The target was an RNA-binding protein from Bacillaceae.

Target sequence: MHQLKTVEPYFAAVVRGDKTFEVRKFDRDYQIGDFLDLVHYNPETNQLGKRVTRRITYMLTDQPYVPEGYVILGMVDDVIAIPF

Starting binder sequence: DEEEEEIEKMLQDPNTQLLIYMIGIASHFKAFKLLGGKSAKAKELLAEAKAAYKKFKQHIKDNPIDPEVLKLAKDAIADFIKFLAEQQ

Here is the predicted structure of the unmutated complex.
Amino acid sequence: MHQLKTVEPYFAAVVRGDKTFEVRKFDRDYQIGDFLDLVHYNPETNQLGKRVTRRITYMLTDQPYVPEGYVILGMVDDVIAIPF
Amino acid sequence: DEEEEEIEKMLQDPNTQLLIYMIGIASHFKAFKLLGGKSAKAKELLAEAKAAYKKFKQHIKDNPIDPEVLKLAKDAIADFIKFLAEQQ
Repeated sequence: MHQLKTVEPYFAAVVRGDKTFEVRKFDRDYQIGDFLDLVHYNPETNQLGKRVTRRITYMLTDQPYVPEGYVILGMVDDVIAIPF
Repeated sequence: DEEEEEIEKMLQDPNTQLLIYMIGIASHFKAFKLLGGKSAKAKELLAEAKAAYKKFKQHIKDNPIDPEVLKLAKDAIADFIKFLAEQQ
């Protein structure tokens, strides 16, 4: 499970289902099938809030479309264990 | 900060936007196939892949896309496109 601090307006977009991807530093061992714990984060108060769970189903690192050291994670709402 | 600005510039590129639609298609269709295609969740995933594909096609009509990006995107969703053709 990878915990990711997520700020507005992106957190609301994820919850609505409008944003099905994340752009993150590739600073941990992300694998297809891993769980993402997306946590509402308010940088003004440094407070964590609501959480939603997603599952990585796609990873893109190809340059120049993705900056070096970054990954675009495709993700789905996982209410059922997906056999990866 | 500088990293957030770089990411925002990347997200405004029509080529990157097409690849994001591609990711939406590929990710939801992969989950659909892994679930075996029959549950309510699998049907929702397929519907999401189809909605993303509609946006993908419209985006190509509305924007200049580099041929190499178009090929990358189409190759990544080729199985989905074949699946749709077989559902006639």

All structures and changes in binding described here were predicted by computation, not observed experimentally.

## Design 1

With Ile20Arg and Leu34Tyr, the binder greatly underperformed the starting design in silico. Binder Ile20 had rested against target Phe21, and Leu34 against target Ile82, Pro83 and Phe84. The variant had no reliable placement. A charge at one hydrophobic patch or extra bulk at the other may have been responsible.

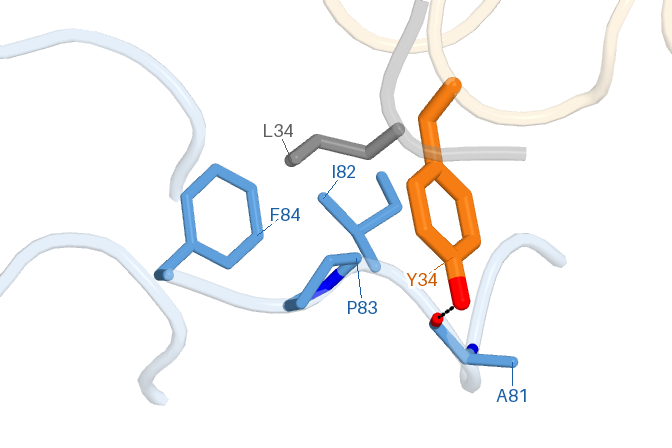
Leu34Tyr beside target Ile82, Pro83 and Phe84, with the old side chain gray, the new one orange and target residues blue. Throughout, dashed lines are the polar contacts of just the one model drawn; the description keeps to bonds found in a majority of the models.

## Design 2

Glu8Thr, Leu11Phe, Ser27Gln and Leu72Asp were together computed to be highly unfavorable, leaving the binding mode unresolved. Binder Ser27 had lain close to the target's strands around Thr57 and Gly74, where glutamine may not fit. Binder Leu72 had grazed target Asp62, which could repel an aspartate.

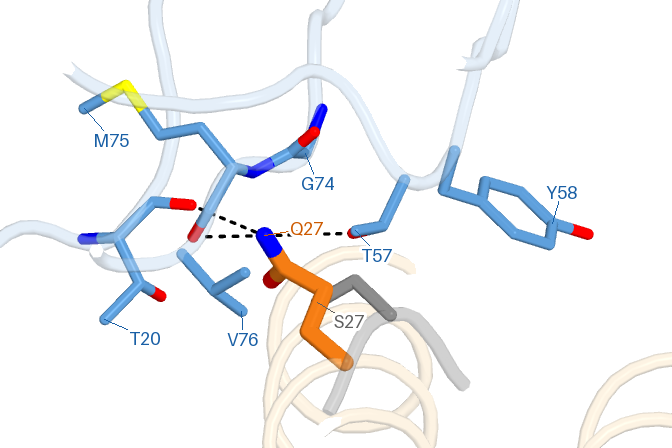
Ser27Gln near target Thr57, Tyr58, Gly74 and Val76.

## Design 3

Leu11Ile, Ile20Tyr, His28Asn and Lys41Arg were predicted to destabilize the complex substantially. Binder Tyr20 kept target Phe21 and added Ile72, but the smaller Asn28 gave up most of histidine's packing against target Thr20 and Val76. Binder Arg41 left target Val79, and helix 1 also shed contacts. These losses plausibly outweighed the gains.

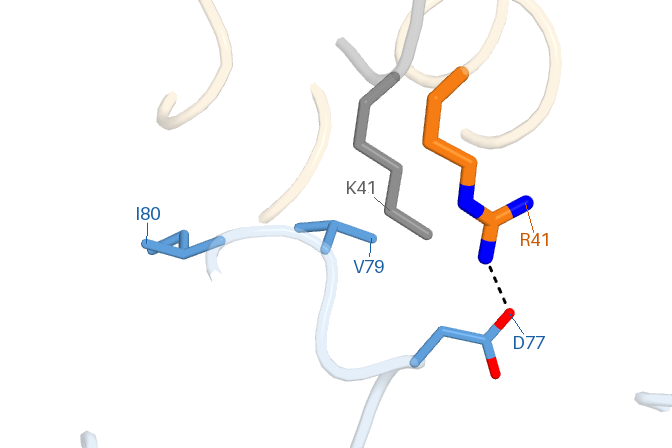
Lys41Arg with target Asp77, Val79 and Ile80.

## Design 4

The pair Thr16Tyr and Leu19Ala underperformed the current lead by a wide margin in silico. No dependable complex emerged. In binder helix 2, Leu19 had covered target Leu60 and Tyr65. Alanine probably left that surface exposed, while tyrosine at position 16 may have crowded it.

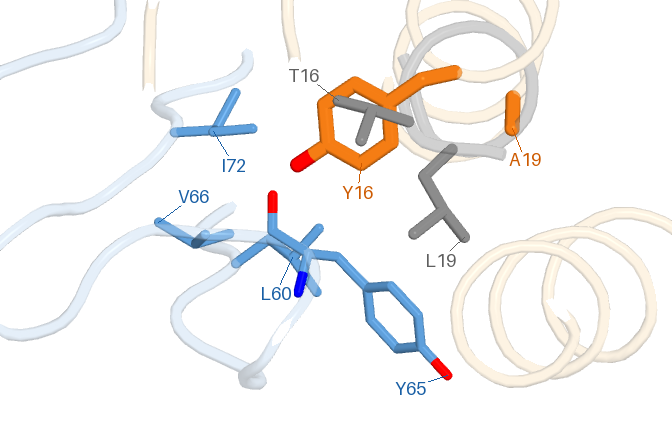
Leu19Ala and Thr16Tyr near target Leu60 and Tyr65, with the variant laid onto the earlier pose.

## Design 5

Combining Glu8Ser, Leu35Phe, Lys41Glu and Glu68Ile was computed to be strongly unfavorable. Binder Phe35 met target Ile80 instead of Ile82, Glu41 lost lysine's contact with target Val79, and Ala31 came away from target Val76. This suggested a poorer fit along the target's C-terminal stretch.

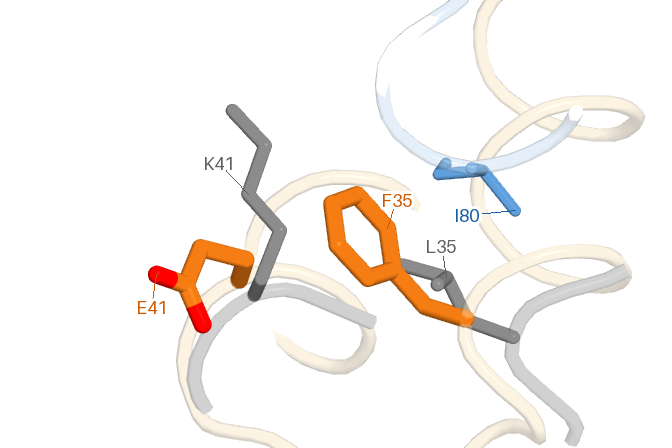
Leu35Phe and Lys41Glu with target Ile80, the old binder laid onto the new pose.

## Design 6

A design carrying Ile7Leu, Glu8Phe, Met22Trp and Ile23Ser underperformed in silico. Binder Trp22 hydrogen-bonded to target Tyr58 and reached Leu60. However, binder Ile23 had spanned target Tyr58, Leu60 and Ile72, and serine retained only Tyr58. Underfilling this hydrophobic site may have cost more than tryptophan supplied.

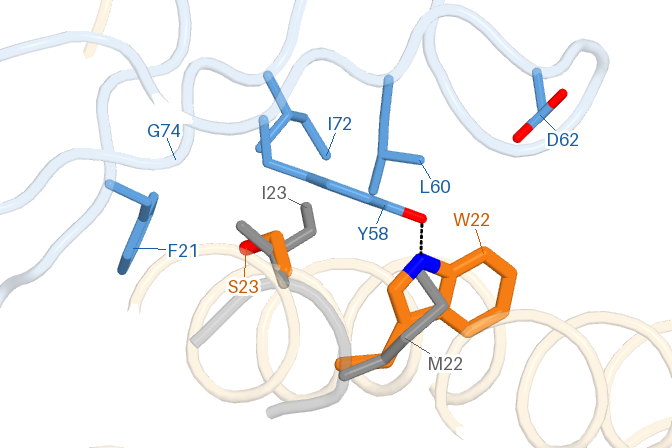
Ile23Ser and Met22Trp among target Tyr58, Leu60 and Ile72.

## Design 7

Met22Gln, Ile23Gln, Lys30Glu and Glu68His were predicted to destabilize the complex severely. Binder Gln22 traded packing on target Tyr58 for a hydrogen bond, and Gln23 bonded to the backbone of target Tyr58 and Ile72. Such bonds may not repay the cost of stripping water from the amides. Binder Glu30 also lost lysine's contact with target Phe84.

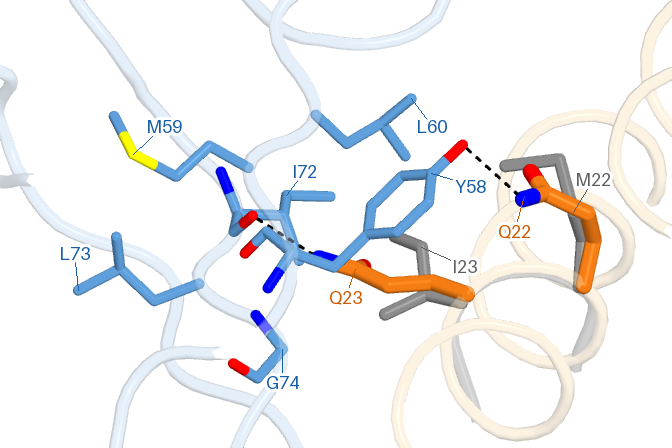
Ile23Gln and Met22Gln beside target Tyr58, Ile72 and Gly74.

## Design 8

Together, Glu8Asp and Leu34His were computed to be unfavorable. Binder His34 gained target Ala81 and a hydrogen bond to the Ile82 backbone but lost Phe84, while neighboring binder Leu35 slipped off target Ile82. The target's nonpolar tail may suit leucine better, although the change at position 8 could also have contributed.

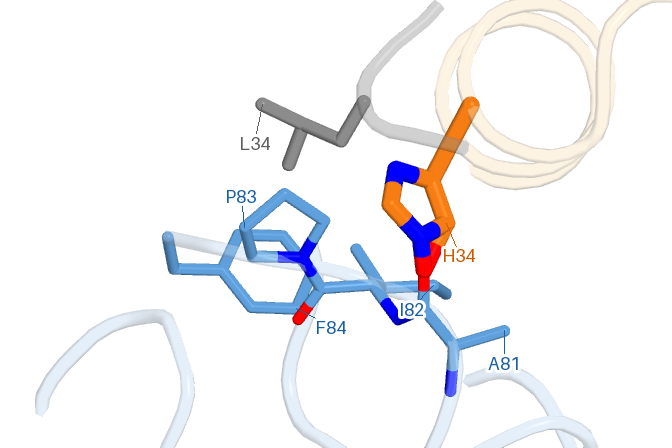
Leu34His against target Ala81, Ile82, Pro83 and Phe84.

## Design 9

Ile23Leu with Leu35Gln underperformed the current lead in silico. Both positions kept their target partners, so their contacts did not explain the result. Elsewhere, binder Glu3 lost its hydrogen bond to target Tyr70 and binder Leu45 left target Val76, perhaps reflecting a small shift in seating.

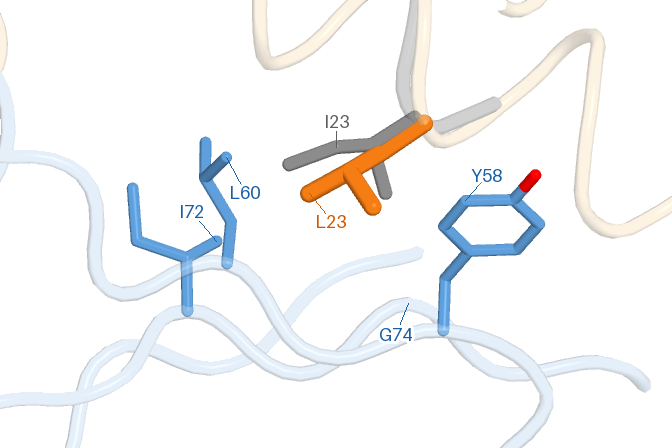
Ile23Leu with target Tyr58, Leu60, Ile72 and Gly74.

## Design 10

Ile7Leu and Leu72Phe were predicted to stabilize the complex greatly, and both were carried forward in the current lead. In binder helix 4, Leu72 had only brushed target Asp62, whereas the larger phenylalanine lay against target Leu60, Asp62 and Tyr65. In helix 1, Leu7 kept target Val23 and exchanged Tyr70 for Tyr10 and Phe21, while binder Glu2 gained a salt bridge to target Lys25.

The aromatic ring plausibly filled unused space at the interface edge, but neither change was tested alone.

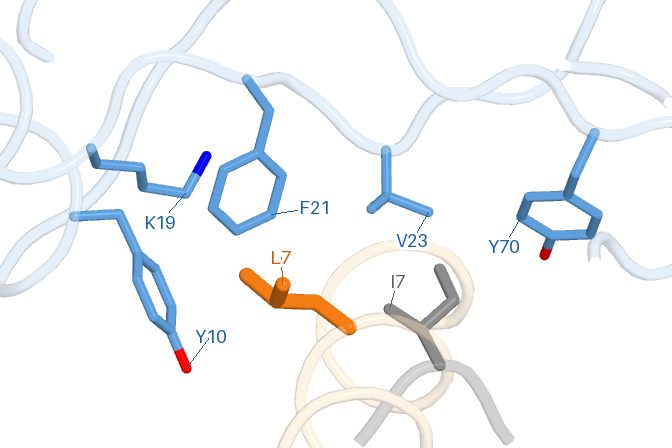
Ile7Leu among target Tyr10, Phe21, Val23 and Tyr70.

## Design 11

On this new background, Leu19Lys and Glu68Asp were computed to be very unfavorable. Binder Lys19 kept target Tyr65, reached Leu60 and formed a salt bridge with Asp62, while helix 1 lost salt bridges to target Arg24 and Lys25. Partly burying a charge may have cost more than the new pairing returned.

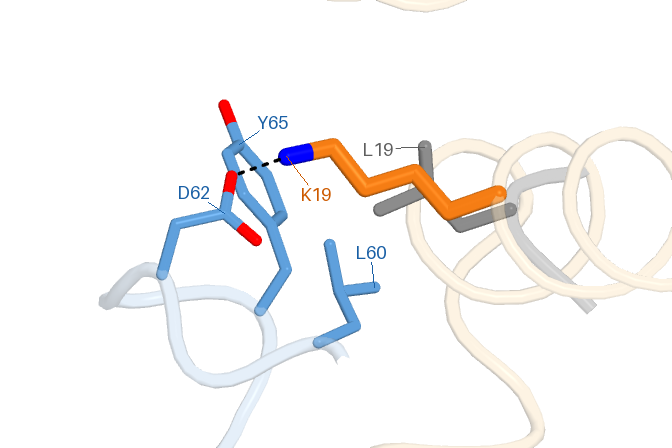
Leu19Lys near target Leu60, Asp62 and Tyr65.

## Design 12

Gly24Ser and Leu45Tyr roughly matched the current lead in silico and were not kept. Binder Ser24, like glycine, only skimmed target Thr20. In helix 3, Tyr45 retained target Val76 and added Ile82 and a hydrogen bond to the Asp77 backbone. Lost helix 1 contacts with target Arg24 and Lys25 may have offset this.

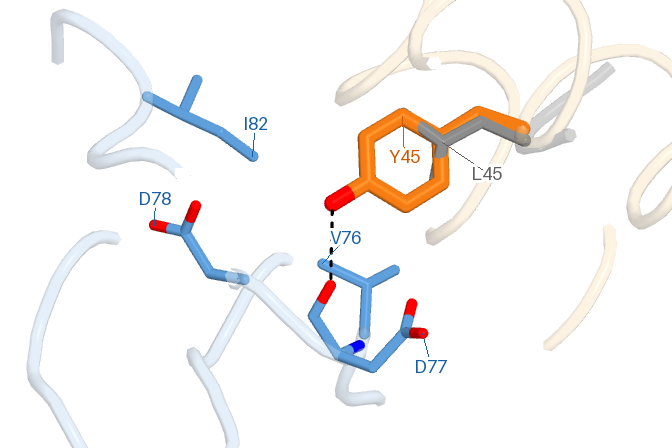
Leu45Tyr beside target Val76, Asp77 and Ile82.

## Design 13

With Leu19Ile, Ile23Tyr, Gly24Asn and Ala76Lys, the binder heavily underperformed in silico and could not be placed with confidence. Binder Ile23 had fitted against target Tyr58, Leu60 and Ile72, with Gly24 close to target Thr20. Larger side chains there may have held helix 2 off the target's strands.

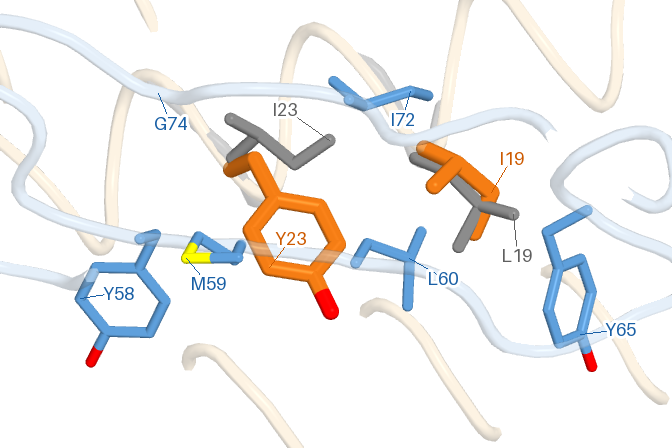
Ile23Tyr and Leu19Ile near target Tyr58, Leu60, Tyr65 and Ile72.

## Design 14

With Asp1Ser, Met10Trp, Leu45Tyr and Glu68Lys, the binder outperformed the current lead in silico and replaced it. Binder Trp10 preserved methionine's packing against target Val23, Val66, Pro67 and Ile72, and added a hydrogen bond to the Tyr65 backbone. Binder Tyr45 repeated its contacts from Design 12, Ser1 had no stable partner, and Lys68 only grazed target Tyr65.

Tryptophan, which offers both a broad nonpolar face and an NH donor, was a plausible contributor, particularly as the earlier design with Tyr45 had been neutral. Its effect was not isolated.

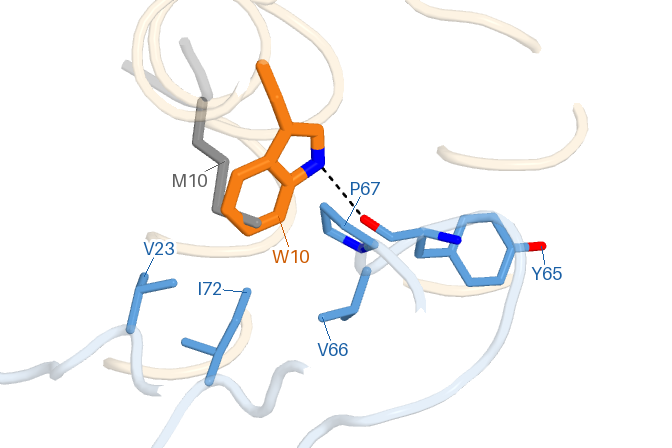
Met10Trp among target Val23, Tyr65, Val66, Pro67 and Ile72.

## Design 15

Leu19Gly, Ile23Pro, Leu35Met and Tyr45Arg were predicted to destabilize the updated complex sharply. The binder's position became uncertain. Glycine and proline both tend to disrupt helices, and here they replaced helix 2 residues that had covered target Tyr58, Leu60, Tyr65 and Ile72. Both fold and packing probably suffered.

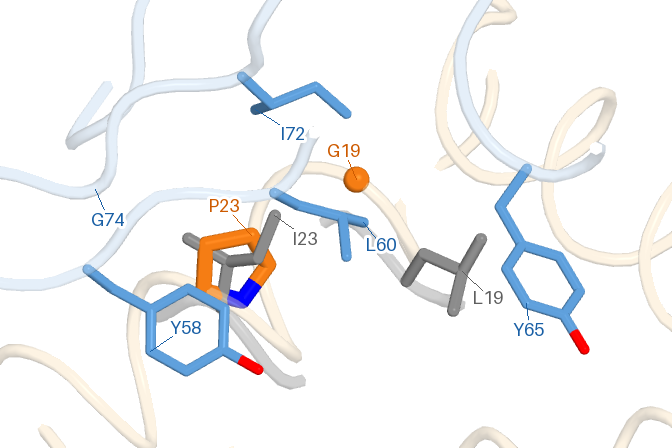
Ile23Pro and Leu19Gly near target Tyr58, Leu60, Tyr65 and Ile72, with the variant laid onto the earlier pose.

## Design 16

The set Trp10Tyr, Ile23Trp, Leu34Trp and Lys41Arg was computed to be highly unfavorable. Binder Tyr10 kept the backbone hydrogen bond but lost target Val23 and Ile72. Binder Trp34 left target Ile82 and Phe84 for Ile32, Arg55 and Thr57. Although binder Trp23 reached target Phe21 and Arg41 formed a salt bridge with target Asp77, these additions apparently did not compensate.

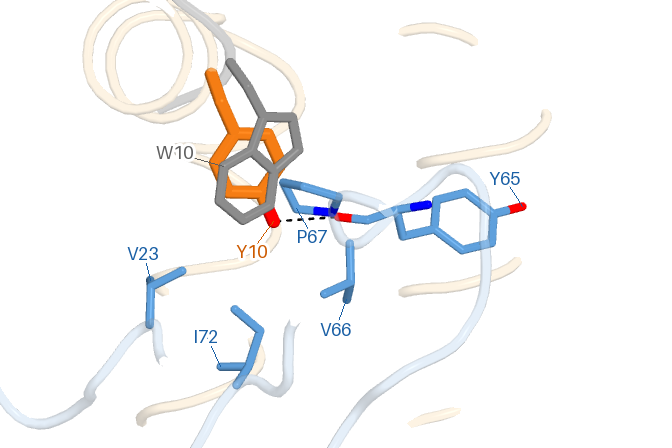
Trp10Tyr with target Val23, Tyr65, Pro67 and Ile72.

## Design 17

Ser27Lys, Ala31Glu, Leu34Ile and Phe72Ser left the binder far underperforming the current lead in silico, without a trustworthy bound arrangement. Binder Ser27 and Ala31 had sat against target Thr57, Gly74 and Val76, probably leaving little room for long, charged replacements. Serine at binder position 72 also removed the ring that had met target Leu60 and Tyr65.

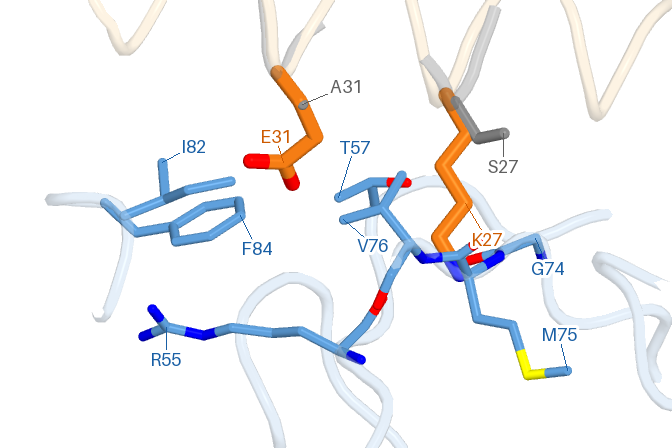
Ser27Lys and Ala31Glu near target Thr57, Gly74 and Val76, with the variant laid onto the earlier pose.

## What the predictions favored

Design 14 was the best overall. It carried Asp1Ser, Ile7Leu, Met10Trp, Leu45Tyr, Glu68Lys and Leu72Phe, had a confidently predicted interface, and far outperformed the starting binder in silico.

Final binder sequence: SEEEEELEKWLQDPNTQLLIYMIGIASHFKAFKLLGGKSAKAKEYLAEAKAAYKKFKQHIKDNPIDPKVLKFAKDAIADFIKFLAEQQ

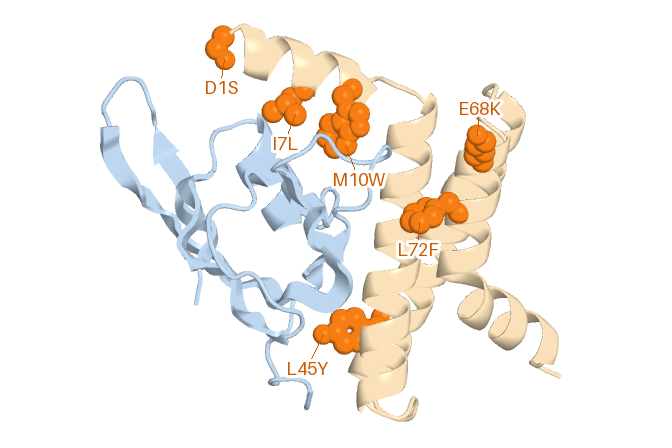
The final complex, with the target pale blue, the binder pale orange and side chains that differ from the start as orange spheres.

Because changes always came in groups, preferences at single positions remained inferences. The predictions favored a largely nonpolar face on binder helix 2: Leu19 on target Tyr65, Ile20 on Phe21, Met22 on Tyr58, and Ile23 between Tyr58, Leu60 and Ile72. Further along, they favored small residues at binder positions 27 and 31, histidine at 28, and leucines at 34 and 35 against the target's tail.

Around this core, the predictions favored aromatic side chains that preserved or extended packing: binder Trp10 by target Val23 and Pro67, and binder Phe72 by target Leu60 and Tyr65. Binder Leu7 ended up against target Pro67 and Tyr70, and binder Tyr45 was accommodated at target Val76 without a clear benefit of its own.

The predictions disfavored designs that put charged, polar or helix-breaking residues at binder positions 19, 20 or 23, large rings at 23 or 34, or long side chains at 27 or 31. New hydrogen bonds and salt bridges generally did not rescue designs that gave up hydrophobic packing.